The surface that the nanobody came to cover was built mostly from helices, with smaller contributions from a strand and a loop. It belonged to the target, a NIF system FeS cluster assembly NifU N-terminal domain-containing protein from Verrucomicrobiota, whose sequence here may represent a single domain. All structures and outcomes below came from computational prediction, and real binding may differ.

Target: MTENSLHREIIELHAQNPHCKQKLEDFSRQGFFQSEKTGNQCDLQLLVVSGVITQVGYHLQGSALATAAASLLAIEIQGMNTADANRLAQHIVLYLMDSTDDSLPGDLCVYESIRRFPERFDCALLPWRTLLIALEE

Starting nanobody: QVQLQESGGGLVQAGGSLRLSCAASGNTRFIIRSGWYRQAPGKEREFVAGIRGDDTTYADSVKGRFTISRDNAKNTVYLQMNSLKPEDTAVYYCAAWNIVTGLDYWGQGTQVTVSS

Computed backbone of the complex, before any changes:
């Protein structure tokens, strides 16, 4: 299996079986972002306890790729403190928008393949941009 | 909303120096990239210098003569312009980029005129 084929399979699995695609009854942080380019939108909820993200929930109106991106986000940020989650979100945005050469944790390595397709960036970044907003407020 | 205000422009003789400042005010939390652009009469606006964290970039025409820097405590970006040439004459604009929206913010511009 080629590296691109593996990344495609990871994205497909997350799009079909998204992690943490739910509404939280209790949350301490929330963000909303709507892309002016596509009209796609993301609502993200976080329960933060003692500076650590313990629960994630989201609702998306967007592509399968945006759903996969949200699922990947949820897996990576659970158990992470808010400062580290903010740094990760900035890294992902810069990785695609500025072509930075930083390594990416876990299954976020799929962004290496997404980077070659600028038309996909809006969907792939939608939940990460929403996370930046959620962590601001 | 972010407001950018340039200062430090003016008239200078060839070979001289100027230092431009760009003060940012408002909600600057999502601004992570800033830069300078210029527009000479009858030409399109062109990139001069950019800064993101410690990383700087320059247009070939200004490398070795111009230096961009930032003072985070003052929310101010600087452009040190040395060895100025008449072809550097332009309106210089400060720009900043919002990581969340992908939108640019622009200052009003400051005139730099380099005489022979």
């Amino acid at each position: 299996m080629t590296e691109n084929s593996l990344h495609r399979e990871i994205i497909e699995l997350h799009a079909q079986n998204p992690h943490c695609k739910q509404k939280l009854e209790d949350f301490s942080r929330q963000g909303f972002f709507q892309s002016e380019k596509t009209g796609n939108q993301c609502d993200l909820q976080l329960l933060v306890v003692s500076g650590v993200i313990t629960q994630v929930g989201y609702h998306l109106q967007g592509s399968a790729l945006a759903t996969a991106a949200a699922s990947l986000l949820a897996i990576e940020i659970q158990g992470m403190n808010t400062a580290d989650a903010n740094r990760l979100a900035q890294h992902i945005v810069l990785y695609l928008m500025d072509s930075t050469d930083d390594s990416l944790p876990g299954d976020l390595c799929v962004y290496e393949s997404i980077r070659r397709f600028p038309e996909r960036f809006d969907c792939a970044l939608l939940p990460w941009r929403t996370l930046l907003i959620a962590l601001e407020e | 909303q972010v407001q950018l205000q340039e200062s430090g422009g003016g008239l200078v003789q060839a070979g001289g120096s100027l230092r431009l400042s760009c003060a940012a005010s408002g909600n600057t939390r999502f601004i992570i990239r800033s830069g300078w652009y210029r527009q000479a009469p009858g030409k399109e606006r062109e990139f001069v210098a950019g800064i993101r964290g410690d990383d700087t970039t320059y247009a070939d025409s200004v490398k070795g003569r111009f230096t961009i820097s930032r003072d985070n405590a003052k929310n101010t970006v600087y452009l040190q312009m040395n060895s100025l040439k008449p072809e550097d004459t332009a309106v210089y604009y400060c720009a900043a980029w919002n990581i969340v929206t992908g939108l640019d913010y622009w200052g009003q511009g400051t005139q730099v005129t380099v005489s022979s």

Residues were numbered sequentially along each chain, not by an antibody scheme. Each mutant was made from, and compared with, the best design so far, called the reference. The first reference was the starting nanobody, which could not be placed reliably on the target.

## Position 33

The first mutant had asparagine in place of the binder's Arg33, a CDR1 residue with no assignable contacts. It ranked worse. Its placement was also uncertain, leaving no structural explanation.

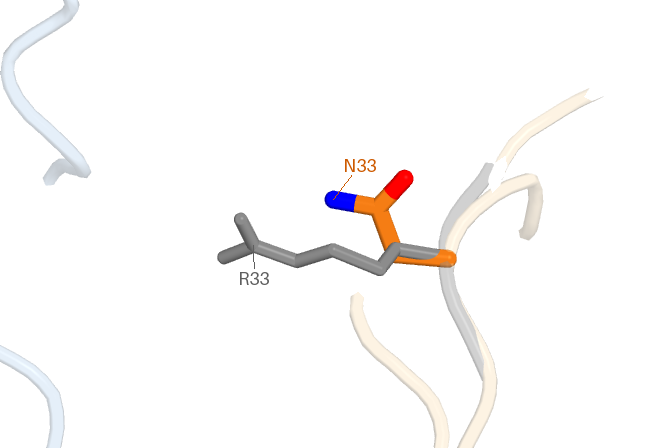
Asparagine in place of Arg33, with the old binder overlaid on the new pose and no target residue near enough to draw; close-ups show old side chains in gray, new ones in orange and target residues in blue. Here and below, any dashes link polar atoms that lie close in one sampled model; the text follows the consensus of the predictions, so the two can differ.

## Positions 29 and 30

Lysine in place of Arg29 and tryptophan in place of Phe30 were tried together in the binder's CDR1, where contacts were still unknown. The pair ranked worse. Charge and aromatic character were conserved, but no dependable pose emerged, and neither replacement could be singled out.

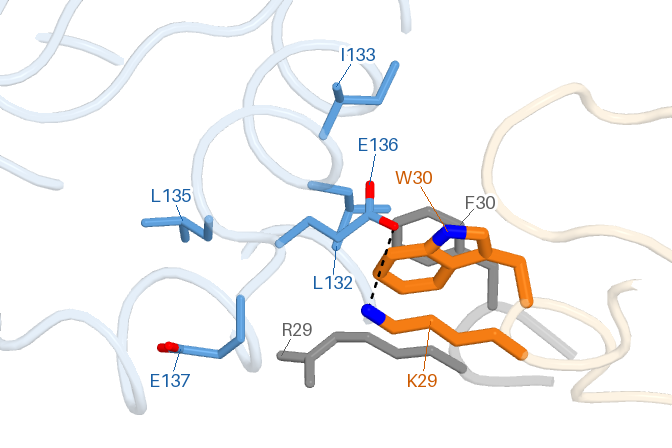
Lysine at 29 and tryptophan at 30, with target Leu132, Ile133, Leu135, Glu136 and Glu137.

## Position 99

In CDR3, lysine in place of the binder's Ile99 put a charge on a hydrophobic position with no established partners. This mutant ranked worse, and its orientation remained too doubtful to show why.

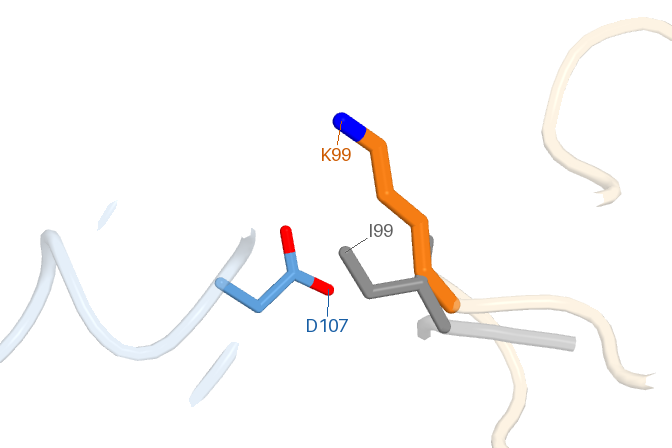
Lysine in place of Ile99 with target Asp107, the old binder overlaid on the new pose.

## Positions 33 and 99

Tryptophan in place of Arg33 was combined with leucine in place of Ile99, two binder residues still without known partners. The combination ranked worse. Added hydrophobic surface had not settled the pose, and the starting nanobody remained the reference.

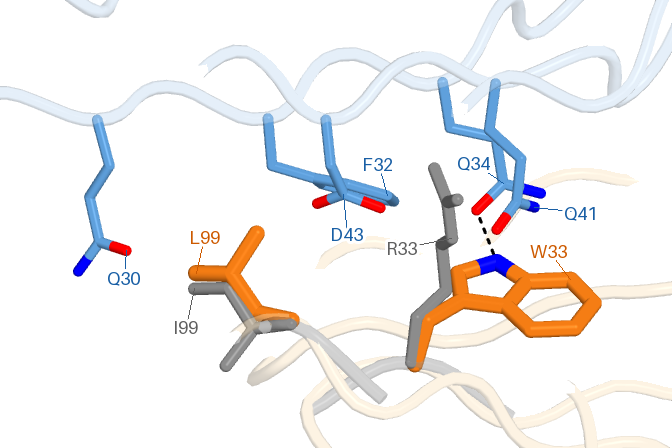
Tryptophan at 33 and leucine at 99 with target Gln30, Phe32, Gln34, Gln41 and Asp43, the old binder overlaid on the new pose.

## Position 32

Phenylalanine was put in place of the binder's Ile32, another CDR1 residue without defined contacts. The mutant ranked better and became the reference. It had a credible pose, with the ring against target Gln90 and Leu94. The broader side chain probably gave CDR1 a foothold on that helix.

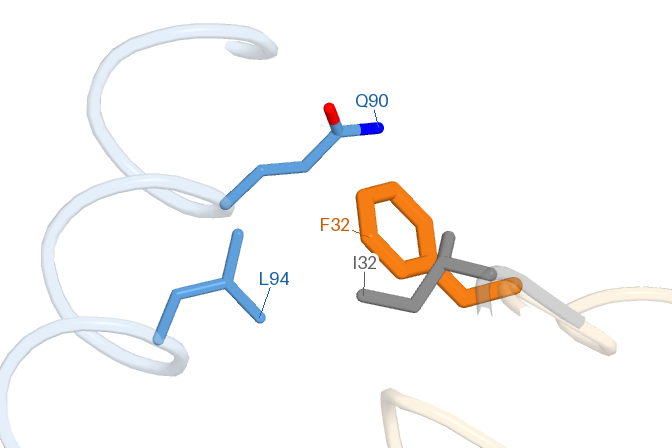
Phenylalanine in place of Ile32, with target Gln90 and Leu94.

## Positions 57 and 102

Asparagine in place of Thr57 in CDR2 accompanied leucine in place of Gly102 in CDR3. The binder's Thr57 had made no lasting contact, and Gly102 only grazed target Arg129. This pair ranked far better, and both replacements were carried forward.

Asn57 also lacked a steady partner, whereas Leu102 rested against target Met97 and Arg129. Leucine plausibly filled space that glycine left empty, although this mutant alone could not divide the credit.

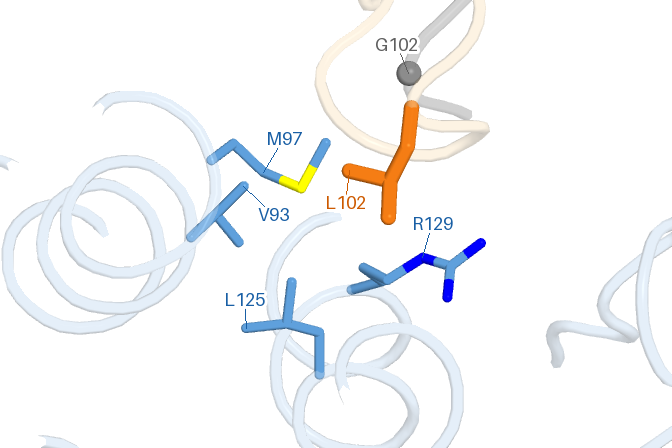
Leucine in place of Gly102, with target Val93, Met97, Leu125 and Arg129.

## Position 98

Aspartate in place of the binder's Asn98 added a negative charge at a CDR3 position with no persistent target contact. It ranked better and joined the reference. The aspartate found no steady partner either, so contacts did not explain the gain.

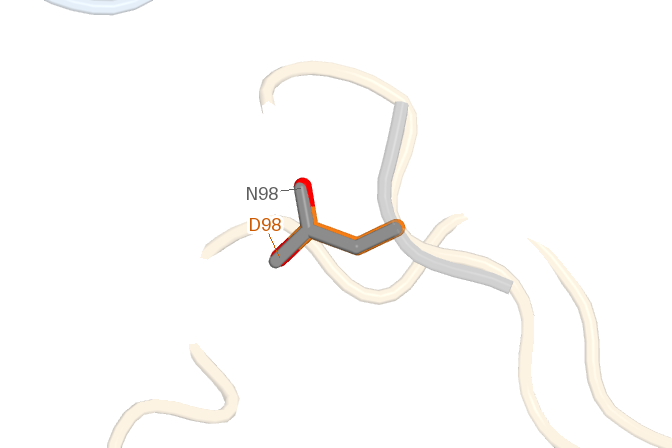
Aspartate in place of the binder's Asn98, with no target residue near enough to draw.

## Tryptophan at 102

Tryptophan was tried in place of the binder's Leu102, which lay against target Met97 and Arg129. The mutant ranked far worse.

The indole reached target Val93, Leu94, Met97 and Asp98 but left Arg129. Binder Ile99 gained target Leu94, while binder Phe32 lost Gln90 and binder Trp97 lost both Leu94 and Met97. The large ring seemed to have claimed surface at its neighbors' expense.

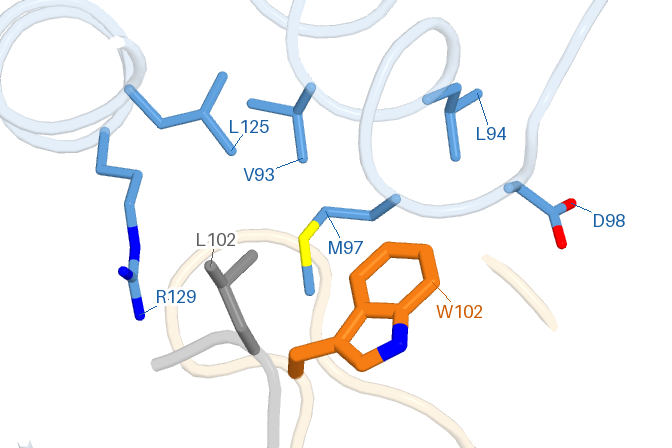
Tryptophan in place of Leu102, with target Val93, Leu94, Met97, Asp98, Leu125 and Arg129.

## Valine at 99

The binder's Ile99 touched target Gln90, Val93 and Leu132, and valine in its place shortened the side chain by one carbon. This ranked far worse. Valine kept the same partners, so their identity offered no explanation; it may have filled the space between them less snugly.

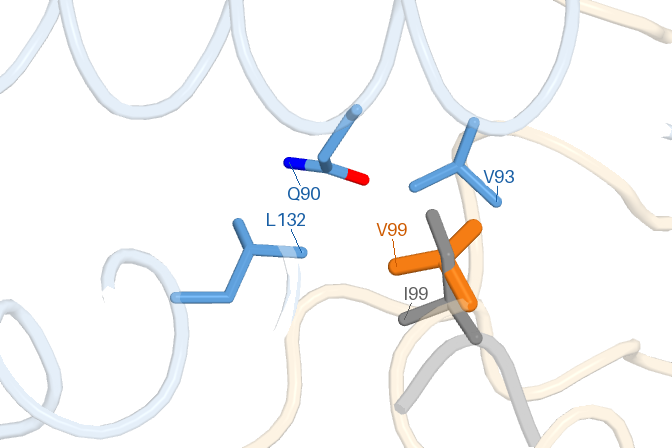
Valine in place of Ile99, with target Gln90, Val93 and Leu132.

## Tyrosine at 32

Tyrosine in place of the binder's Phe32 added a hydroxyl to the ring lying on target Gln90 and Leu94. The ranking was essentially unchanged, and phenylalanine stayed. Tyrosine retained Leu94 but not Gln90, suggesting that an aromatic ring against the leucine mattered more.

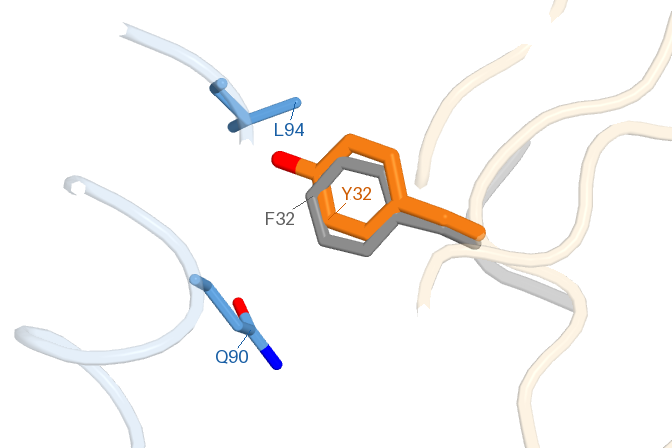
Tyrosine in place of Phe32, with target Gln90 and Leu94.

## Glutamine at 102

Glutamine in place of the binder's Leu102 brought a polar side chain of similar size to target Met97 and Arg129. It ranked worse. Both contacts survived, and binder Thr101 gained a backbone hydrogen bond to target Arg129. An amide probably suited the methionine and the arginine's aliphatic stem less well than leucine did.

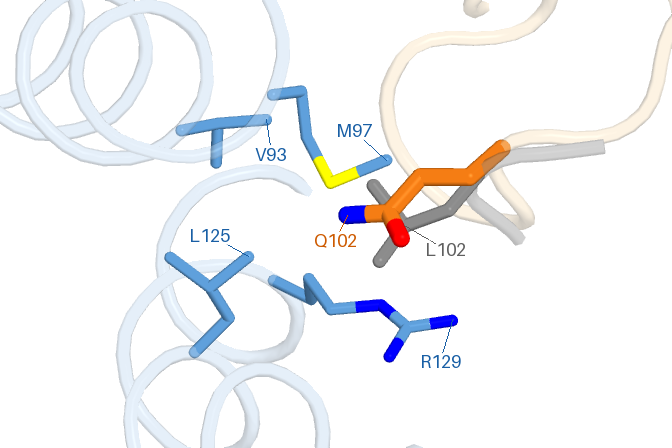
Glutamine in place of Leu102, with target Val93, Met97, Leu125 and Arg129.

## Position 100

Aspartate was put in place of the binder's Val100, a CDR3 residue that nestled among target Phe33, Leu132 and Ile133 and made a backbone hydrogen bond to Arg129. The mutant ranked far worse and could no longer be placed reliably. Burying a carboxylate among those nonpolar side chains was probably costly, despite the nearby arginine.

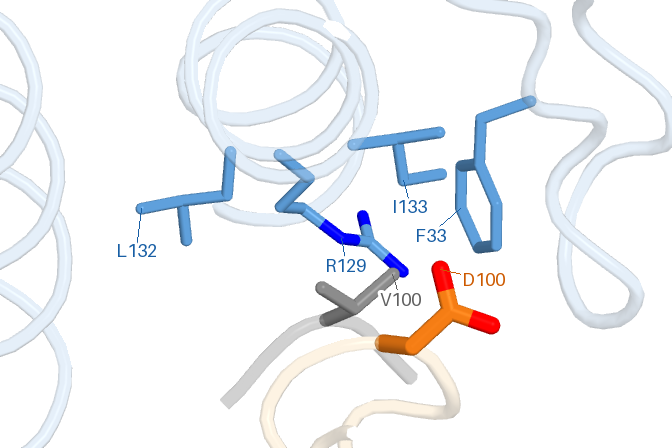
Aspartate in place of Val100, overlaid on the reference's pose, with target Phe33, Arg129, Leu132 and Ile133.

## Glycine at 102

Glycine in place of the binder's Leu102 removed the side chain that met target Met97 and Arg129. This reversion ranked far worse. Glycine only brushed Arg129, and a new contact between binder Ile99 and target Leu94 did not compensate. Because Asn57 was still present, the result isolated the leucine's value, which likely lay in covering the methionine.

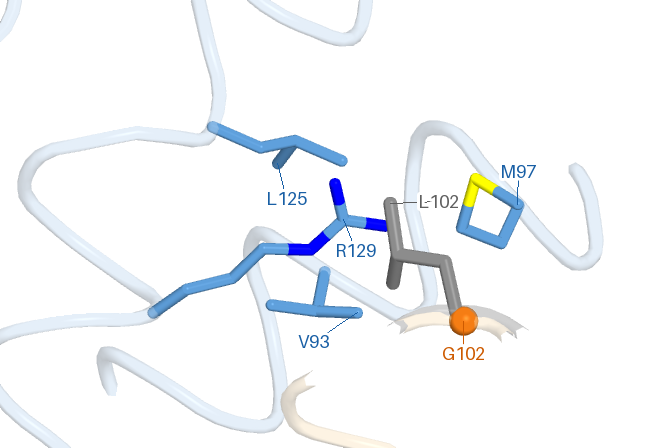
Glycine in place of Leu102, with target Val93, Met97, Leu125 and Arg129.

## Position 97

Valine was tested in place of the binder's Trp97, whose ring in CDR3 covered target Leu94 and Met97. It ranked far worse, and the pose became uncertain. Though hydrophobic, valine was presumably too small to span that patch.

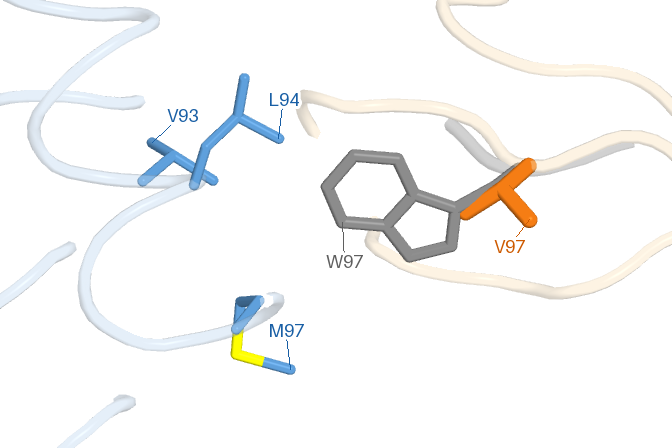
Valine in place of Trp97, with target Val93, Leu94 and Met97.

## Positions 29 and 102

This mutant had asparagine in place of Arg29 and phenylalanine in place of Leu102. The binder's arginine had lain against target Glu136 in a salt bridge, and its leucine against Met97 and Arg129. Together the replacements ranked worse.

Asn29 still touched Glu136, now through a hydrogen bond, and Phe102 extended its contacts to target Val93 and Leu125. Binder Arg52 gained a salt bridge with target Asp98, and binder Ile99 reached Leu94. Losing the charge pair at Glu136 or crowding by the ring might have outweighed these additions, but the two could not be separated.

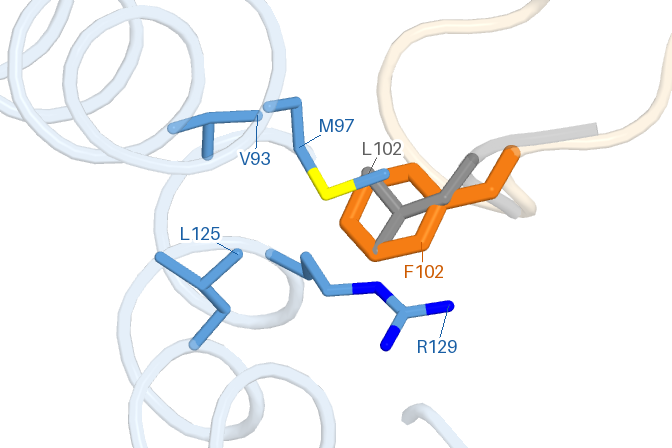
Phenylalanine in place of Leu102, with target Val93, Met97, Leu125 and Arg129.

## Positions 30 and 102

Histidine in place of Phe30 was paired with glycine in place of Leu102. The binder's Phe30 had rested on target Leu132, Ile133 and Glu136, and Leu102 on Met97 and Arg129. The double mutant ranked far worse.

His30 touched and hydrogen-bonded to Glu136 but lost the hydrophobic partners, while Gly102 held no lasting contact. Glycine alone had already caused a large drop, so histidine's share was unclear.

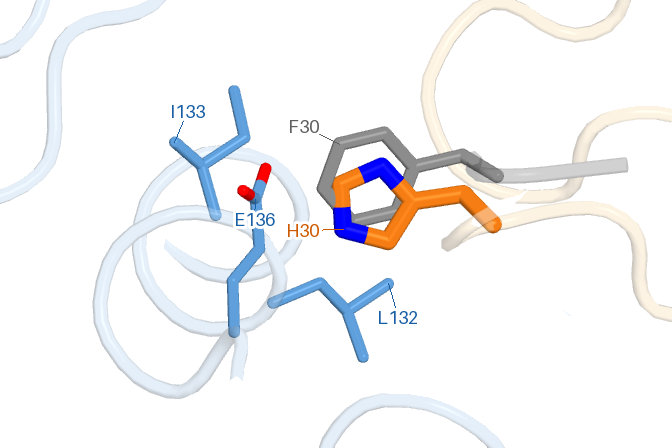
Histidine in place of Phe30, with target Leu132, Ile133 and Glu136.

## Lysine at 30

Lysine in place of the binder's Phe30 put a positive charge where the ring had met target Leu132, Ile133 and Glu136. The mutant ranked far worse, with no trustworthy pose. Any attraction to the glutamate apparently could not make up for the ring's cover of the leucine and isoleucine.

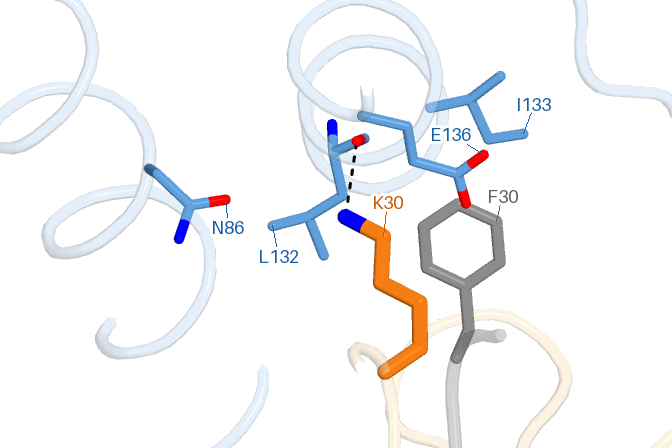
Lysine in place of Phe30, with target Asn86, Leu132, Ile133 and Glu136.

## What the target favored

The best design overall carried four replacements: phenylalanine in place of Ile32, asparagine in place of Thr57, aspartate in place of Asn98 and leucine in place of Gly102. It ranked far better than the starting nanobody, and its interface was predicted with confidence.

Final nanobody: QVQLQESGGGLVQAGGSLRLSCAASGNTRFIFRSGWYRQAPGKEREFVAGIRGDDTNYADSVKGRFTISRDNAKNTVYLQMNSLKPEDTAVYYCAAWDIVTLLDYWGQGTQVTVSS

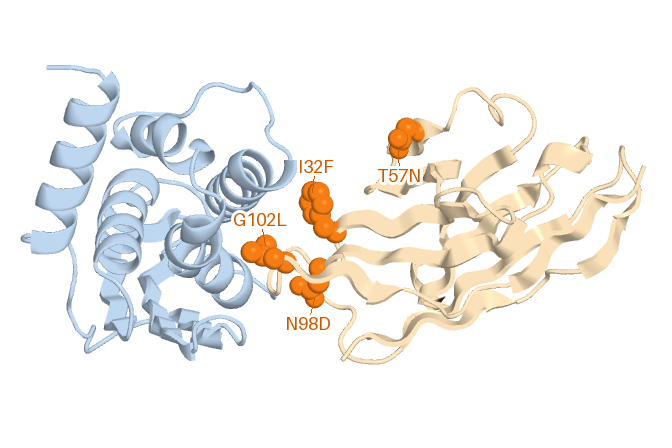
The whole final complex, with the target in pale blue, the binder in pale orange and side chains differing from the start as orange spheres.

The predictions favored closely fitted hydrophobic side chains from CDR1 and CDR3. Around target Leu94 and Met97, these were an aromatic ring at binder position 32, tryptophan at 97 and a medium-sized aliphatic residue, leucine, at 102. Around target Leu132, they were phenylalanine at 30, isoleucine at 99 and valine at 100, whose backbone also bonded to target Arg129.

Salt bridges complemented this core, joining binder Arg29 to target Glu136 and binder Arg33 to target Asp98, though neither was tested alone in the settled pose. Aspartate was preferred at binder position 98 for reasons the contacts did not reveal.

The predictions argued against lysine at 30 or aspartate at 100, against shrinking 97, 99 or 102, and against a bulky or polar side chain at 102. Extra contacts were no sure advantage, especially when they displaced those of neighboring residues.